The target is the bacterial regulatory protein RecX.

Target sequence: MTAKAAVNPVAAAFRFLAIRSHGISELKAKLKRKGFDDDAVISAVNHLIEIDAVNDERFAFEFAASRLRNKNWGPRKVAAELAARGVSQEIIGRVAGGVTHEREAELVKEALTKWFKKTACSTPLDRKAFAKAVRHLTGRGFGLDVTLDALRRLGDDEAS

Starting binder sequence: MLKALLRRMAAGDNSPAIQAGLRRIARRLRRKIAALRRENRRVGSPHLADDIDNREALLEVVESGQIPFFLKTEVLQAIVRYIERNFGPV

In silico complex, binder last:
Amino acid sequence: MTAKAAVNPVAAAFRFLAIRSHGISELKAKLKRKGFDDDAVISAVNHLIEIDAVNDERFAFEFAASRLRNKNWGPRKVAAELAARGVSQEIIGRVAGGVTHEREAELVKEALTKWFKKTACSTPLDRKAFAKAVRHLTGRGFGLDVTLDALRRLGDDEAS
Amino acid sequence: MLKALLRRMAAGDNSPAIQAGLRRIARRLRRKIAALRRENRRVGSPHLADDIDNREALLEVVESGQIPFFLKTEVLQAIVRYIERNFGPV
């Protein structure tokens, strides 16, 4: 059973893709770990690219959408994680750089709301709590300016 | 047949009719794979072995209940394109 799957890198690749979306670099690495030689891996992946079964730009947009929406990551963390997965800087620029300032402001507000519920903090935040919030949000990949704006607006809204 | 089913899935149709269609496709795939295995025992070729492996991968995706629906649709479309291009009708 498992030995037969090892002789066909295209079928093995489809089994990986059925679990989740993959970028090109990750798919190649998984096929090599399965024991396929470099020429077999290159040939199989080129075929999958040709039929659009794997596509780094599609993967990167799907990855970004998932992390921005579901994990409350900021675009800087998305960019770093895509780079770690071997996605080109050109694609990363379109994906992470495509997050507008307005969109990032919305995302950081959502992340801050979740953080506030988790920590049960009241406003106005004291200096220690403010510093923790800034560290948390910037550590999740949000820009400093958009983070500070979100914290200032939160204090204004609740003070009203 | 299968292409029509996949078009409906791509449009977001995850109704009981689609699930019944997937079960029908699984039965046809099993029959085809069995026939290819019988032929491969007689002839024995790398091309037949690859054909079998790819149709087995397709069957696994068709029958999986663990794959998110949109990913399932995308992967099924890709496997079908590959099999039809290299081996023959699904």
């Amino acid at each position: 059973m498992t030995a037969k799957a090892a002789v066909n890198p295209v079928a093995a690749a489809f089994r990986f893709l059925a679990i989740r979306s993959h970028g090109i670099s990750e798919l190649k690495a998984k096929l090599k770990r399965k024991g396929f030689d470099d020429d077999a891996v290159i040939s199989a992946v080129n075929h999958l690219i040709e039929i659009d079964a794997v596509n780094d730009e599609r993967f990167a947009f799907e990855f970004a959408a998932s992390r921005l929406r579901n994990k409350n990551w900021g675009p800087r963390k998305v960019a770093a994680e895509l780079a770690a997965r071997g996605v080109s800087q050109e694609i990363i620029g379109r994906v992470a750089g495509g997050v507008t300032h307005e969109r990032e402001a919305e995302l950081v507000k959502e992340a801050l709301t979740k953080w506030f519920k988790k920590t049960a903090c009241s406003t106005p935040l004291d200096r220690k709590a403010f510093a923790k919030a800034v560290r948390h949000l910037t550590g999740r990949g949000f820009g400093l300016d958009v983070t500070l704006d979100a914290l200032r607006r939160l204090g204004d809204d609740e003070a009203s | 047949m299968l292409k029509a089913l996949l078009r409906r899935m791509a449009a977001g149709d995850n109704s009981p009719a689609i699930q019944a269609g997937l079960r029908r496709i699984a039965r046809r795939l099993r029959r085809k794979i069995a026939a290819l295995r019988r032929e491969n025992r007689r002839v024995g070729s790398p091309h037949l072995a690859d054909d079998i492996d790819n149709r087995e991968a397709l069957l696994e995706v068709v029958e999986s209940g663990q794959i998110p629906f949109f990913l399932k649709t995308e992967v099924l479309q890709a496997i079908v394109r590959y099999i039809e291009r290299n081996f023959g009708p699904v």

All structures here are computed, so every effect on binding is a prediction rather than a measurement.

## Variant 1: V75->E and R85->K

In binder helix 4, V75 packs against target L17 and A18, and R85 forms a salt bridge with target E50. Mutating both greatly impairs predicted binding relative to the starting design, which remains the reference. No reliable binding arrangement emerges. Placing a charge against nonpolar side chains is a plausible cause, but the mutations are not tested separately.

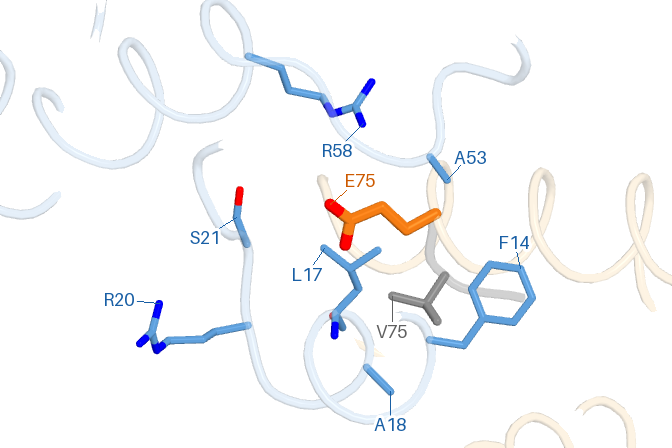
V75->E near target L17 and A18, with the old side chain gray, the new one orange and target residues blue. These views use one predicted model apiece and draw its polar contacts as dashes; the description keeps to bonds found in a majority of the models.

## Variant 2: R81->N and Y82->Q

Also in helix 4, R81 hydrogen-bonds to the backbone of target I51, while Y82 lies against target V10, F14, H47 and I51. The double mutant is a far weaker predicted hit than the reference and is dropped. Its placement is uncertain. Shorter reach at 81, lost ring packing at 82, or both may be responsible.

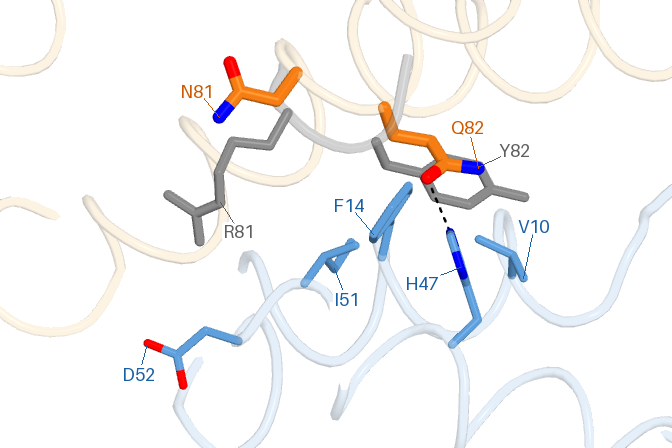
R81->N and Y82->Q near target V10, F14, H47 and I51.

## Variant 3: N54->L

N54, in binder helix 3, only grazes target N8, V10, A11 and F14. The mutation improves predicted binding and enters the reference. Leucine packs against target N8, A11 and F14, probably suiting this largely nonpolar patch better than an amide. Nearby, binder D50 gains a hydrogen bond to target N8, and binder D53 gains packing with target A11 and a salt bridge to target R15.

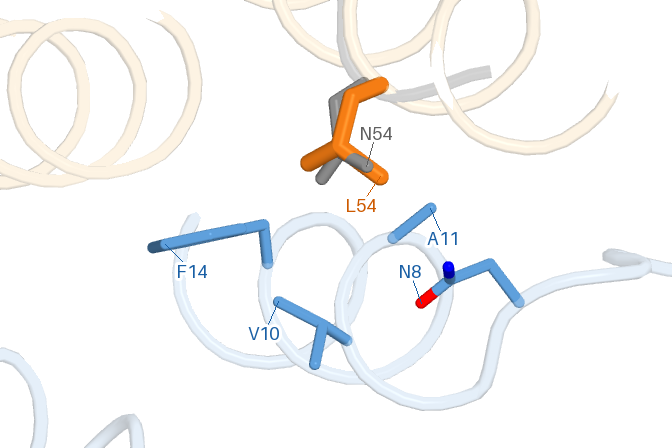
N54->L near target N8, V10, A11 and F14.

## Variant 4: Y82->L

The ring of binder Y82 covers target V10, F14, H47 and I51. Leucine here is expected to make the binder much less potent and is not kept. It merely brushes target V10, the binder shifts, and binder D50 and D53 lose their hydrogen bonds to target N8. Hydrophobicity alone apparently cannot replace the tyrosine.

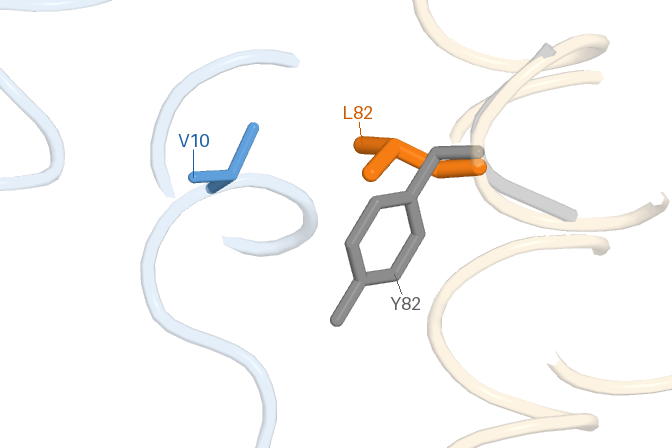
Y82->L near target V10, with the old binder superimposed on the new pose.

## Variant 5: A57->Y

Binder A57, in helix 3, sits against target A11 and R15. The variant is predicted to bind far worse and is discarded. The model finds no dependable placement for it, possibly because the ring is too large for a space that accommodates a methyl group.

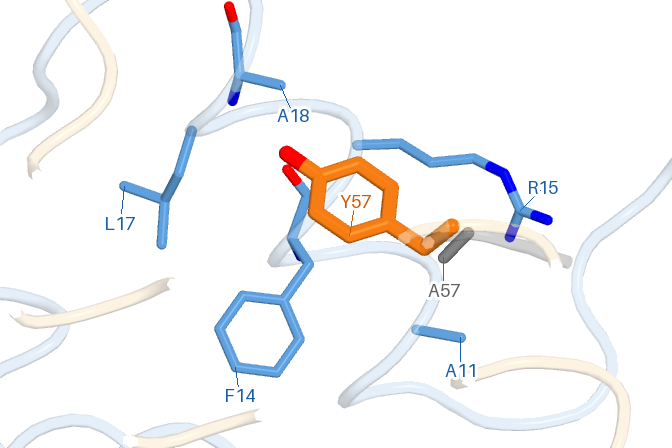
A57->Y near target A11 and R15, with the variant superimposed on the earlier pose.

## Variant 6: D53->E

Binder D53, in helix 3, hydrogen-bonds to the backbone of target V7 and N8, packs against N8 and A11, and pairs with R15. Versus the reference, the mutant is predicted to bind better, so it takes over. Glutamate keeps the salt bridge and the bond to target N8, and now packs against target V7 instead of hydrogen-bonding to it. Its extra methylene may let it span these partners more comfortably.

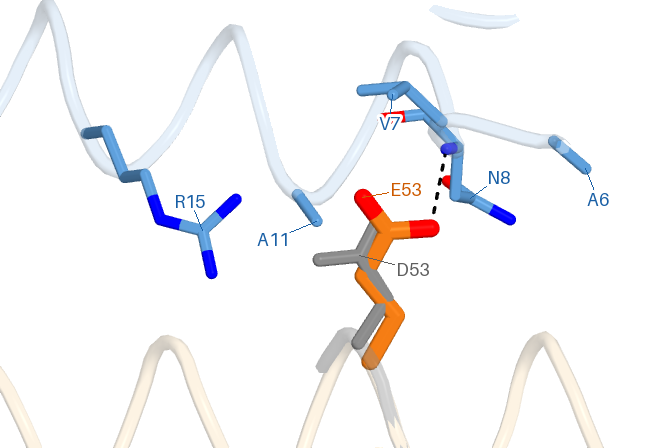
D53->E near target V7, N8, A11 and R15.

## Variant 7: E74->P

Binder E74, in helix 4, lies near the like-charged target E62. Proline sharply impairs predicted binding, and the reference stands. It packs against target R58, but binder L54 loses contact with target N8, and binder L71 with target R20. Lacking a backbone amide hydrogen, proline may distort the helix enough to outweigh any relief of repulsion.

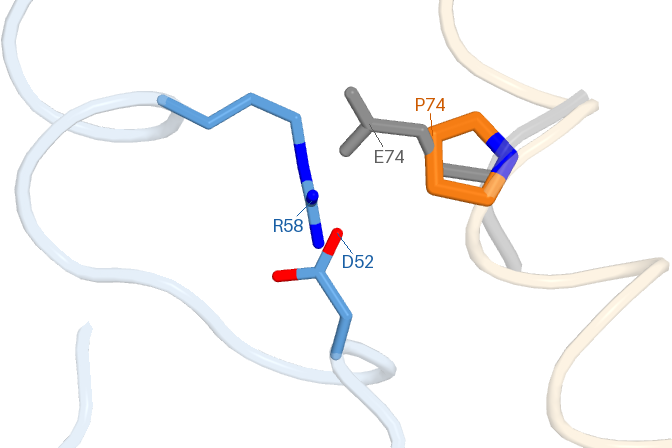
E74->P near target D52 and R58, with the old binder superimposed on the new pose.

## Variant 8: E53->R

Binder E53 touches target V7, N8 and A11 and forms a salt bridge with R15. The charge-reversed binder is a much weaker predicted hit and is set aside. Arginine retains only the packing against target V7. Losing the salt bridge and backbone hydrogen bond, while bringing positive charge toward target R15, probably explains the decline.

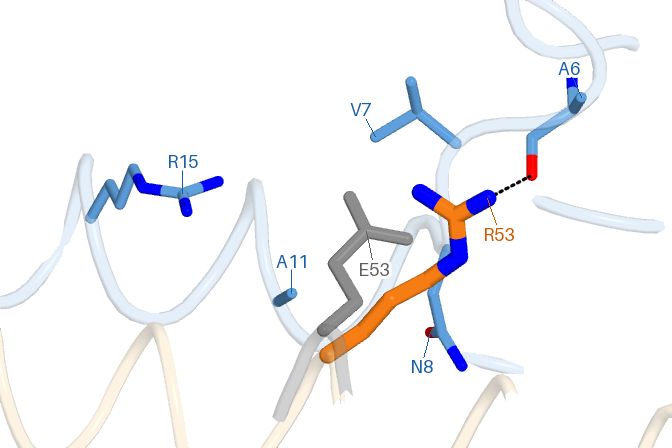
E53->R near target V7, N8, A11 and R15.

## Variant 9: I79->G

Binder I79, in helix 4, rests on target F14. The mutation greatly reduces predicted binding and is not retained. Glycine scarcely reaches the ring, so it likely leaves a nonpolar gap, and it may also loosen the helix.

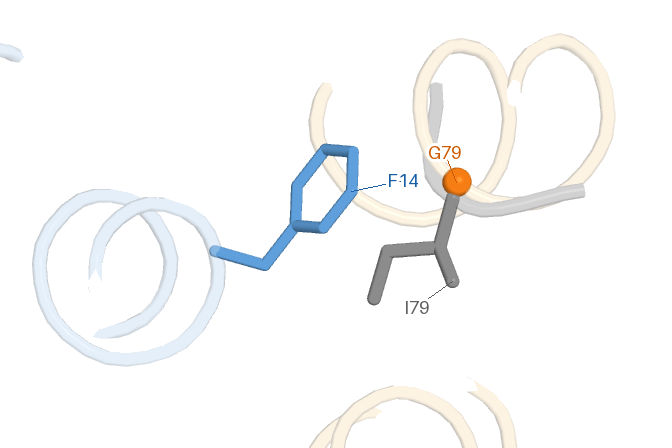
I79->G near target F14.

## Variant 10: L54->F

Binder L54 packs against target N8, A11 and F14. Phenylalanine is expected to render the binder far less potent, so leucine stays. The ring adds contact with target V10, but binder E53 loses its hydrogen bond to target N8, and binder A78 loses contact with target F14. The extra bulk seems to displace its neighbors.

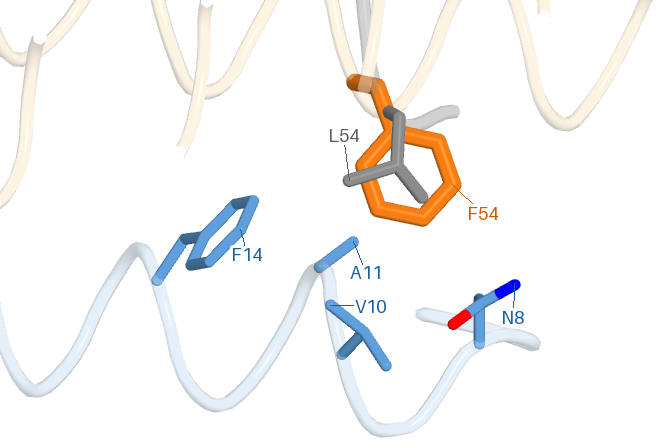
L54->F near target N8, V10, A11 and F14.

## Variant 11: A78->L

Binder A78, in helix 4, meets target F14 and A53. The variant is predicted to bind worse and is dropped. Leucine touches the same residues, so the contacts do not explain the loss, although crowding is possible.

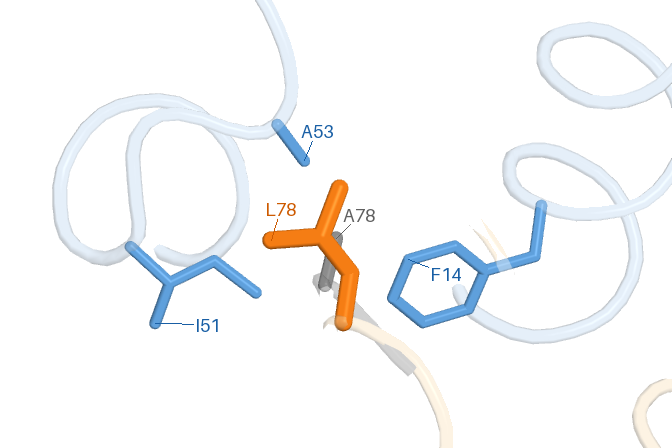
A78->L near target F14, I51 and A53.

## Variant 12: Y82->H

Binder Y82 packs against target V10, F14, H47 and I51. Versus the reference, the histidine mutant binds far worse in the prediction and is not adopted. It has no well-defined position on the target, suggesting that a smaller, more polar ring cannot reproduce tyrosine's fit.

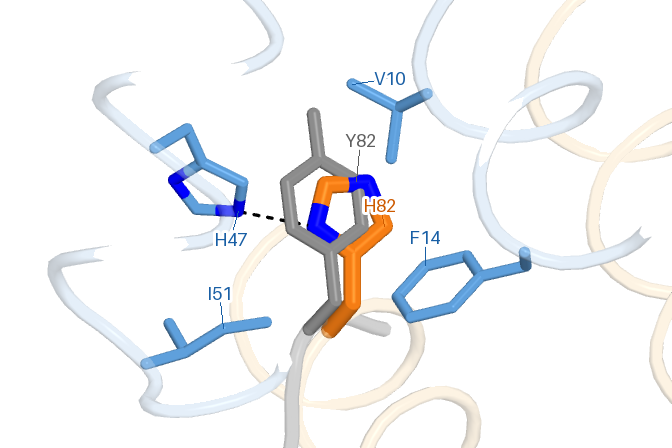
Y82->H near target V10, F14, H47 and I51.

## Variant 13: A57->V and Y82->S

Binder A57 now only skims target A11 and R15, while Y82 still covers target V10, F14, H47 and I51. Together the mutations improve predicted binding, and both enter the reference. Valine packs against target A11 and R15, plausibly filling a space too small for tyrosine. Serine touches target F14 and hydrogen-bonds to target H47, which may help offset the missing ring. Neither mutation is tested alone, so the gain belongs to the pair.

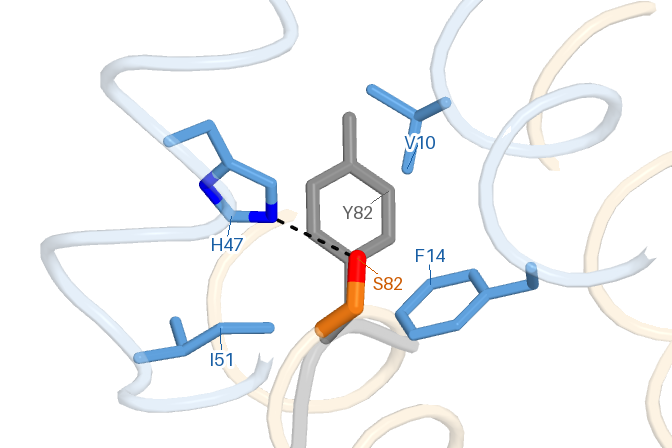
Y82->S near target V10, F14, H47 and I51.

## Variant 14: R37->K and L71->I

Binder R37, in helix 2, lies near the like-charged target K4, and L71, in helix 4, packs against target A18, I19 and R20. The double mutant is a comparable predicted hit, and the reference is unchanged. Lysine makes no persistent target contact, and isoleucine touches only target A18. The effects may be small or may cancel.

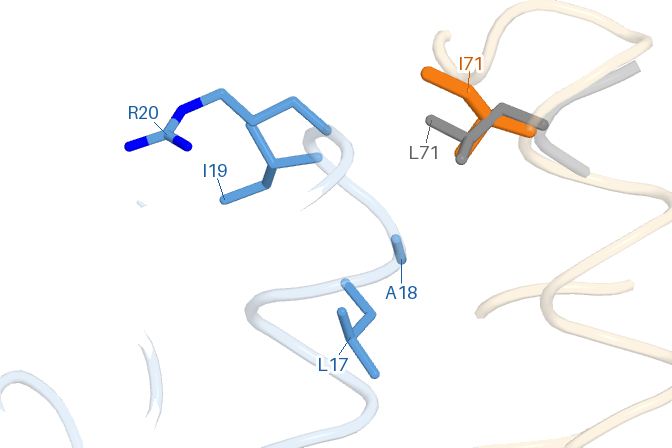
L71->I near target A18, I19 and R20.

## Variant 15: I25->F and A78->G

Binder I25, in helix 2, has no lasting target contact, while A78 packs against target F14 and A53. The pair does essentially nothing to predicted binding and is not carried forward. Phenylalanine also makes no lasting contact, and glycine only grazes target F14, I51 and A53. New packing of binder R81 against target I51 may compensate for the missing methyl group.

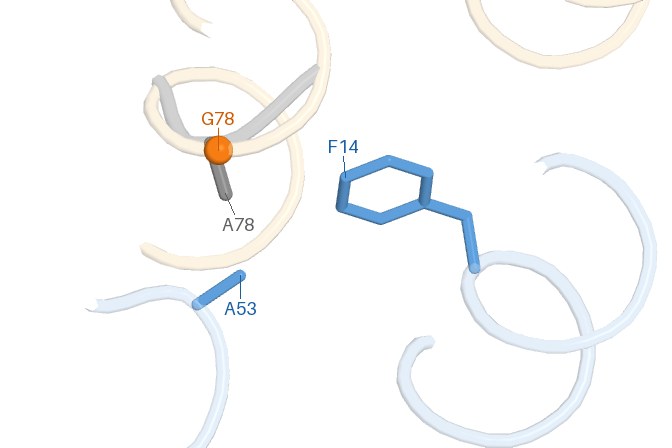
A78->G near target F14 and A53.

## Variant 16: E60->R

Binder E60, in helix 3, forms a salt bridge with target R15. Arginine is expected to make the binder less potent and is not kept. It puts positive charge beside target R15, likely turning attraction into repulsion. Binder E53 also loses packing against target A6 and N8, and binder L54 against target V10.

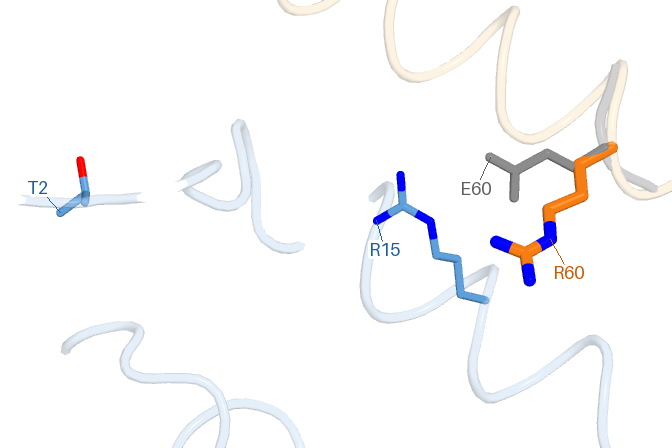
E60->R near target T2 and R15.

## What the predictions favor

The best design is variant 13, which carries D53->E, N54->L, A57->V and Y82->S. It is predicted to bind far better than the starting design, with a confidently modeled interface.

Final binder sequence: MLKALLRRMAAGDNSPAIQAGLRRIARRLRRKIAALRRENRRVGSPHLADDIELREVLLEVVESGQIPFFLKTEVLQAIVRSIERNFGPV

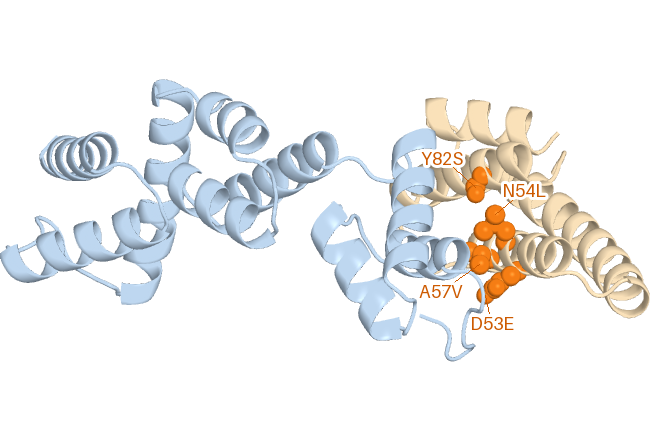
The final complex, with the target pale blue, the binder pale orange and side chains that differ from the start as orange spheres.

The predictions favor closely fitted nonpolar side chains from binder helices 3 and 4 against target V10, A11, F14, L17 and A18. Binder L54, V57, V75 and I79 supply this packing, with a small residue at 78 and L71 alongside. Size matters in both directions: phenylalanine at 54, tyrosine at 57, leucine at 78 and glycine at 79 are all disfavored.

Around this patch, the models favor acidic residues at binder positions 53 and 60 facing target R15, with glutamate preferred to aspartate at 53. Arginine at either position is best avoided, as is proline at 74. Binder R81, R85 and N86 make polar contacts with target I51, E50 and H47, respectively, although their individual contributions are untested. Position 82 is selective: tyrosine is favored over leucine and histidine, while serine, hydrogen-bonded to target H47, is supported only in combination with V57.